Researcher: The target is a carrier domain-containing protein from Actinomycetes, possibly just one domain of it. The site is an acidic helical surface with adjoining loops, and the binder is a nanobody.

Target sequence: MSHDFPAVEELNHLPEHERRELIEDLVVEEFKSALFMTDREEFALDVGFFDLGLTSLRLSEVKLSLERKLGREISTAALFGHPTAGQLIDHLCA

Starting nanobody: EVQLVESGGGVVQPGGSLRLSCVASRIPISTISMAWYRQTPGNQRDWLATISVRGRTFYADSVKGRFTVSRDNAKNTVYLQMNSLRPEDTALYYCRDGRYGYWGQGTLVTVSS

Modeller: All structures and outcomes here are computed, not measured. Numbering runs sequentially along each chain, without an antibody scheme. Substituted residues are the nanobody's, and their contact partners are the target's. Each round is compared with the reference, the best design so far.

Researcher: Round one is V53Y, G98N and R99K. Val53 rests on Glu29, and Gly98's backbone hydrogen-bonds to Lys69. Arg99 pairs with Glu29 and Glu30 and hydrogen-bonds to target Ser33, but lies near the positive Lys69.

Modeller: This is predicted to bind worse. Tyr53 spreads over Asp25, Val28 and Glu29, and Asn98 reaches Pro6 and Glu10. Lys99 keeps only the Ser33 bond, so the lost salt bridges may outweigh those gains.

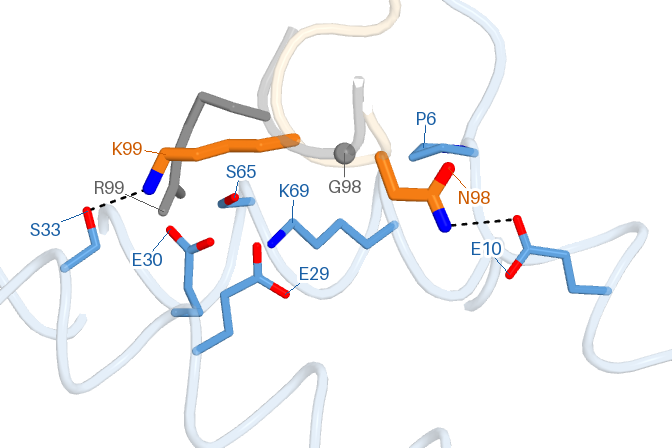
R99K and G98N near target Pro6, Glu10, Glu29, Glu30 and Lys69, with old side chains gray, new ones orange and target residues blue. Only one of the repeated predictions is pictured each time, with dashes for its possible hydrogen bonds; the text counts only contacts that most of the models share.

Researcher: What about I32F with F58V? Ile32 grazes Glu29, while Phe58 in CDR2 covers Leu14, Glu18, Glu21 and Leu22.

Modeller: The pair is computed to be highly unfavorable, with no reliable placement on the target. Valine may be too small to cover those leucines, though Phe32 could also interfere.

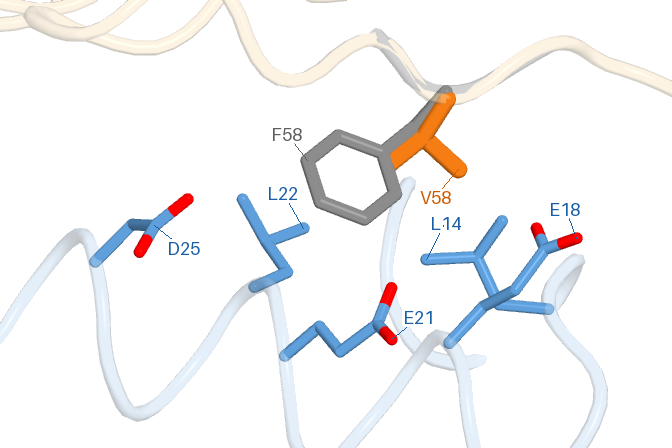
F58V overlaid on the earlier pose, beside target Leu14 and Leu22.

Researcher: And S52D, R54T and R99H? Ser52 hydrogen-bonds to Asp25, Arg54 pairs with Glu24 and Asp25, and Arg99 with Glu29 and Glu30.

Modeller: That is expected to be a much weaker binder, and its position is uncertain. Removing two positive charges and adding a negative one probably suits this acidic surface poorly.

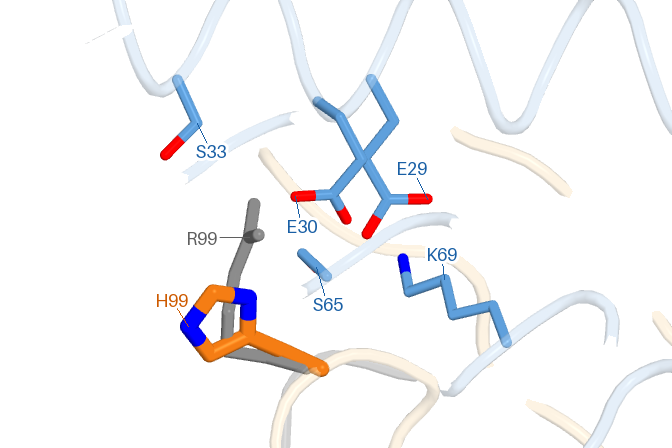
R99H overlaid on the earlier pose, near target Glu29, Glu30 and Lys69.

Researcher: G98M and R99F replace the CDR3 residues that meet Lys69, Glu29 and Glu30. How do they fare?

Modeller: They are far inferior by the score. No dependable pose emerges, but phenylalanine seems a poor match for those charged neighbours.

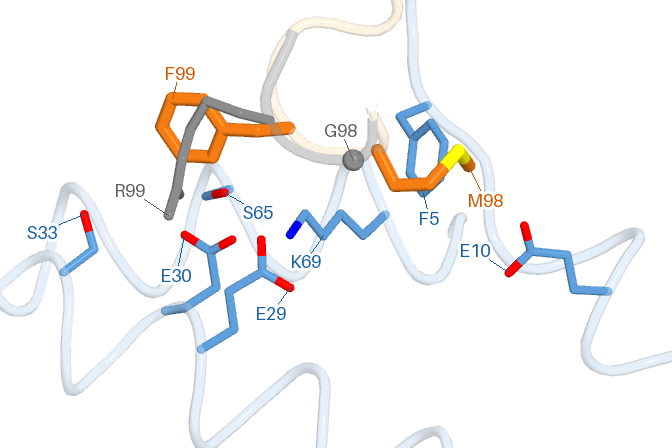
R99F and G98M overlaid on the earlier pose, near target Phe5, Glu29 and Lys69.

Researcher: Next come F58M, at the leucine patch, and G98I, at the backbone bond to Lys69.

Modeller: Together they are predicted to be strongly deleterious, leaving the pose unresolved. Flexible methionine may not replace a broad, flat ring.

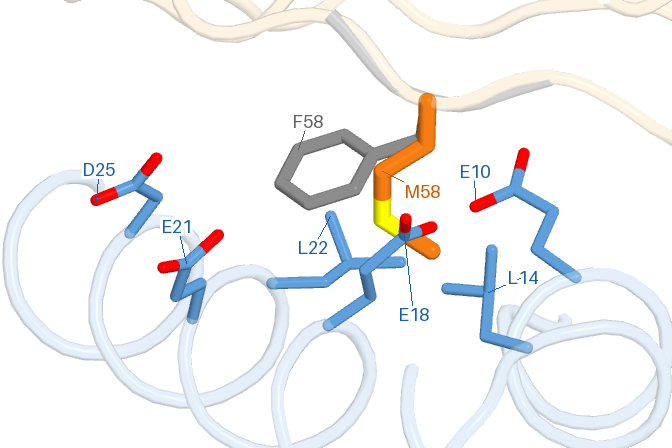
F58M overlaid on the earlier pose, beside target Leu14 and Leu22.

Researcher: Suppose R56T accompanies R99H. Arg56 lies against Glu21 and pairs with Glu24 and Asp25, while Arg99 pairs with Glu29 and Glu30.

Modeller: The variant is predicted to bind much worse, without a trustworthy pose. Losing charge pairing at both places is a plausible cause.

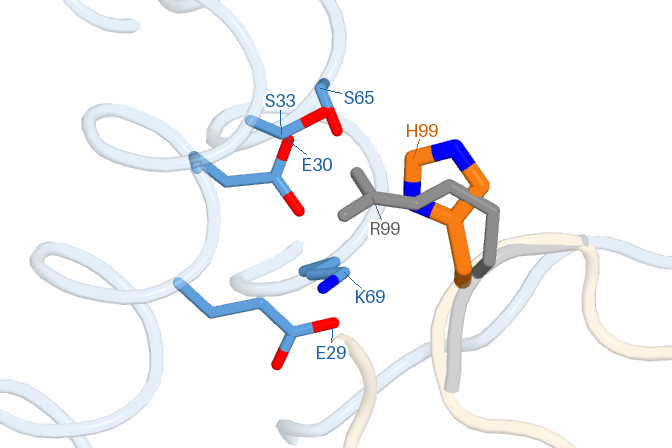
R99H overlaid on the earlier pose, near target Glu29, Glu30 and Ser33.

Researcher: Round seven combines I32V, V53S and G98L. Ile32 skims Glu29, Val53 rests on it, and Gly98 bonds to Lys69.

Modeller: This is computed to be favorable and becomes the reference. Val32 still skims Glu29, but Ser53 adds backbone and side-chain hydrogen bonds to it. Leu98 sits on Pro6, and nanobody Tyr37 bonds to that proline's backbone. These gains may offset Arg99 losing its Glu29 salt bridge, though no substitution can be singled out.

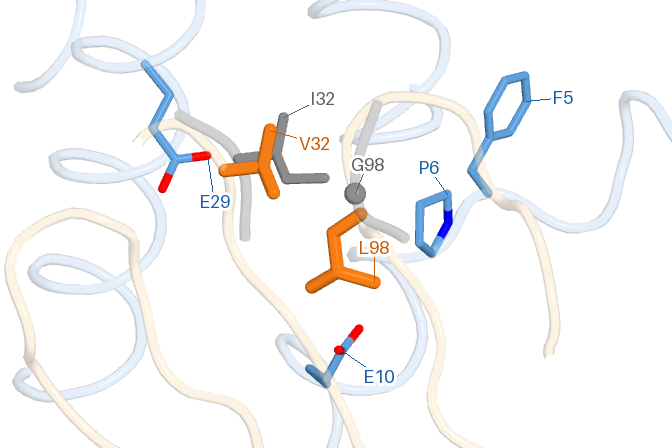
G98L and I32V with target Phe5, Pro6, Glu10 and Glu29.

Researcher: Then S30T with F58M? Ser30 in CDR1 hydrogen-bonds to Asp39, and Phe58 covers the leucines.

Modeller: By the score it is far inferior, with no convincing pose. Threonine keeps a hydroxyl, so losing the ring seems the likelier cause.

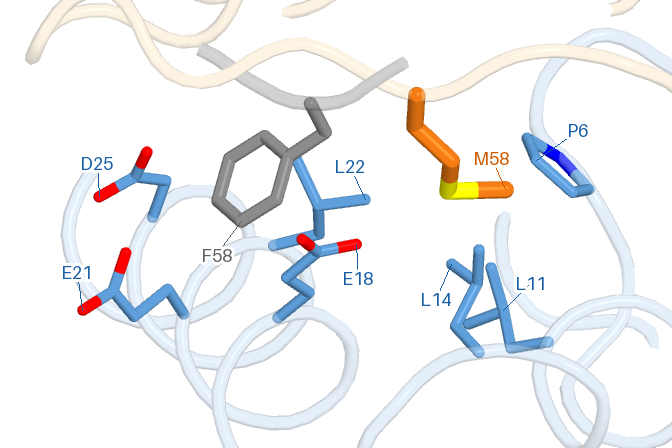
F58M among target Leu11, Leu14, Glu18 and Leu22.

Researcher: Consider R54E, R56Y and R99Y. Arg54 and Arg56 pair with Glu24 and Asp25, and Arg99 now pairs with Glu30 and bonds to Glu29's backbone.

Modeller: The set is computed to be very unfavorable and cannot be placed reliably. The arginines' attraction disappears, and Glu54 would probably repel the acids.

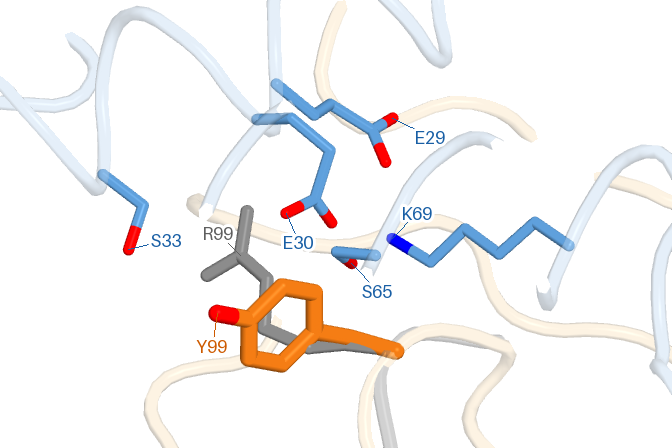
R99Y overlaid on the earlier pose, near target Glu29, Glu30 and Lys69.

Researcher: What of T31N, R54N and L98Q? Thr31 brushes Glu29 and Asp39, Arg54 pairs with Glu24 and Asp25, and Leu98 rests on Pro6.

Modeller: A much weaker binder is expected, again with an uncertain pose. Neutral amides cannot form salt bridges, which may matter at position 54.

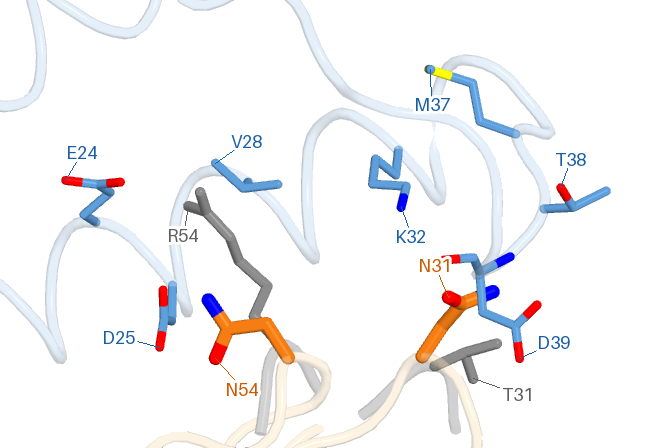
R54N and T31N overlaid on the earlier pose, near target Glu24, Asp25 and Asp39.

Researcher: Round eleven is R56K and R96G. Arg56 contacts Glu21, Glu24 and Asp25, and Arg96 in CDR3 leans on Pro6.

Modeller: It is predicted to be deleterious. Lys56 pairs only with Glu21, and Gly96 makes no lasting contact. The pose shifts: Leu98 gains target Phe5, but the framework loses contacts from Tyr37 to Pro6, Trp47 to His13 and Thr50 to Glu10. Keeping the charge at 56 may not preserve arginine's geometry, and Arg96's loss could also matter.

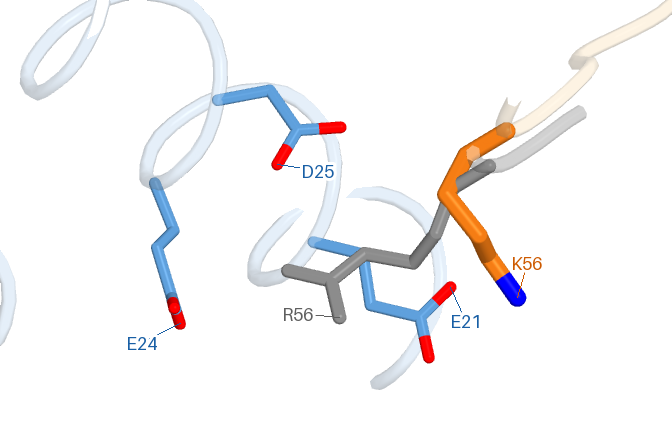
R56K with target Glu21, Glu24 and Asp25.

Researcher: How about S52D and R56I, where both old residues engage Asp25?

Modeller: They are predicted to bind far worse. The nanobody adopts a different pose, with Asp52 against Pro15 and Ile56 lacking a consistent partner. Repulsion from Asp25 and lost salt bridges could explain the move.

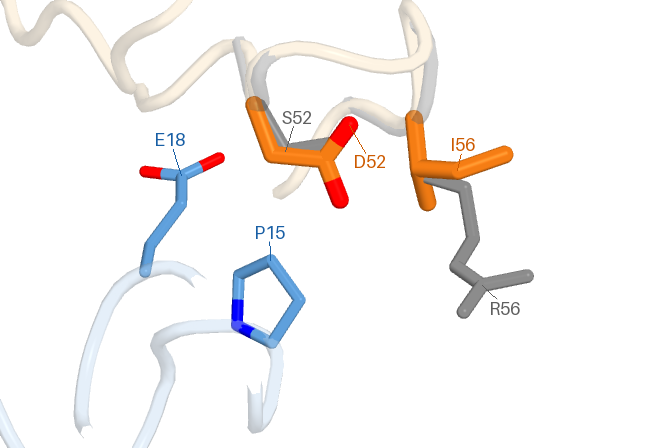
S52D and R56I near target Pro15 and Glu18, with the old binder overlaid on the new pose.

Researcher: Now S30T with R99G. Ser30 bonds to Asp39, and Arg99 contacts Glu29 and Glu30 close to Lys69.

Modeller: This pair is predicted to be beneficial and becomes the reference. Thr30 keeps the Asp39 contacts. The backbones of Gly99 and Leu98 both bond to Lys69, while Leu98 and Tyr37 release Pro6. Glycine may remove repulsion and let the loop approach Lys69 as larger replacements could not, so Arg99's salt bridges appear dispensable. Thr30's share is unknown.

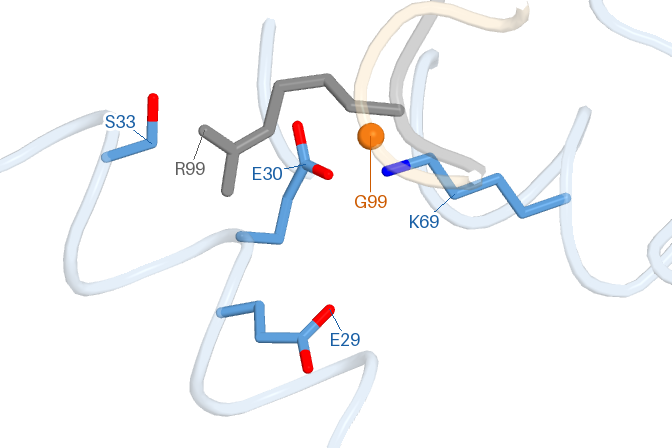
R99G with target Glu29, Glu30, Ser33 and Lys69.

Researcher: And S52T with R54K? Ser52 bonds to Asp25, and Arg54 pairs with Glu24 and Asp25.

Modeller: These are computed to be strongly unfavorable, with no credible pose. Both substitutions are conservative, and the contacts offer no clear explanation.

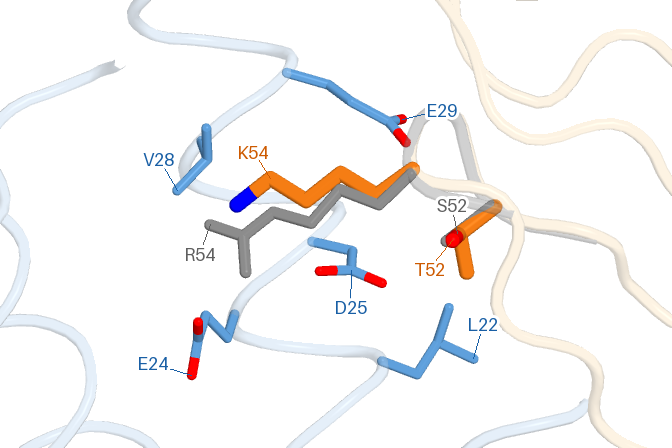
R54K and S52T overlaid on the earlier pose, near target Glu24 and Asp25.

Researcher: Take T30M, R56N and Y102S. Thr30 bonds to Asp39, Arg56 pairs with Glu24 and Asp25, and Tyr102 rests on His3.

Modeller: The result is far inferior by the score. Met30 touches Asp39 without a hydrogen bond, Asn56 has only hydrogen bonds and packing at Glu21 and a hydrogen bond to Asp25, and Ser102 leaves His3. Leu98 also loses Lys69, so the losses probably accumulate.

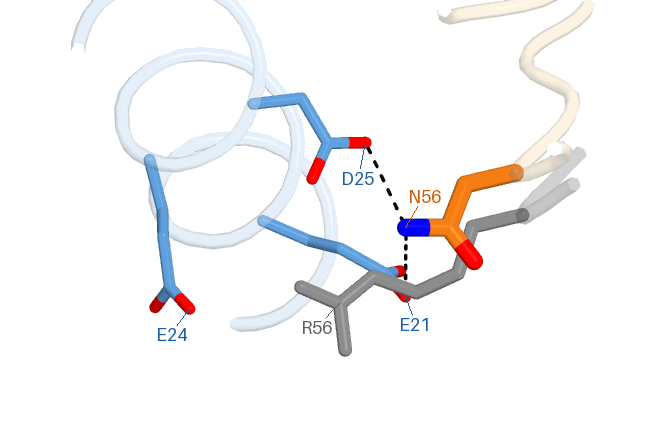
R56N with target Glu21, Glu24 and Asp25.

Researcher: What if I29V joins S52T and R54K? Ile29 has no regular partner, while Ser52 engages Asp25, and Arg54 both Glu24 and Asp25.

Modeller: That is predicted to be neutral, so the reference stays. Thr52 keeps the Asp25 bond, and Lys54 pairs with Glu24 and rests on Asp25. Val29 makes no lasting contact, so the difference from round fourteen is unexplained, and that round's penalty deserves caution.

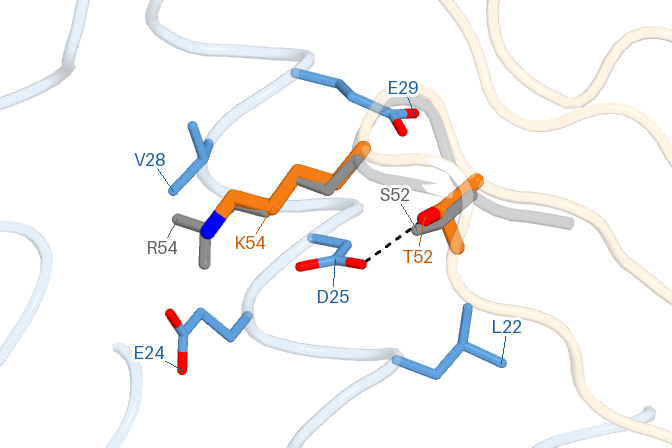
S52T and R54K with target Glu24, Asp25 and Glu29.

Researcher: Which design comes out best overall?

Modeller: Round thirteen's, carrying S30T, I32V, V53S, G98L and R99G. It is predicted to bind far better than the start, with moderate confidence in its interface.

Final nanobody: EVQLVESGGGVVQPGGSLRLSCVASRIPITTVSMAWYRQTPGNQRDWLATISSRGRTFYADSVKGRFTVSRDNAKNTVYLQMNSLRPEDTALYYCRDLGYGYWGQGTLVTVSS

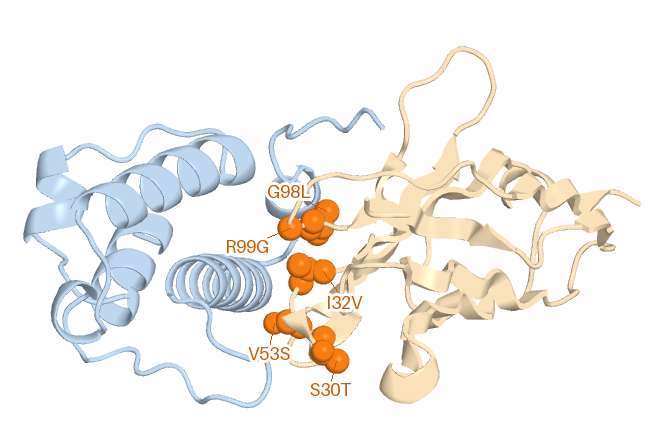
The final complex, with the target pale blue, the binder pale orange and the changed side chains as orange spheres.

Researcher: So what does this target want from a binder?

Modeller: The predictions favor nanobody Phe58 and Trp47 as aromatic cover around target Leu14, and positive side chains at 54 and 56, especially Arg56, facing Glu24 and Asp25. They favor small hydroxyl residues at nanobody positions 30, 52 and 53, bonding to target Asp39, Asp25 and Glu29 respectively, while framework Tyr37 and Thr50 bond to Glu10. In CDR3, Arg96 rests on Pro6, Tyr102 on His3, and Leu98 and Gly99 offer their backbones to Lys69.

They disfavor acidic residues at 52 or 54, bulk at 99, and replacing Phe58 or Arg56. Since substitutions always come in groups here, each single-position preference remains an inference.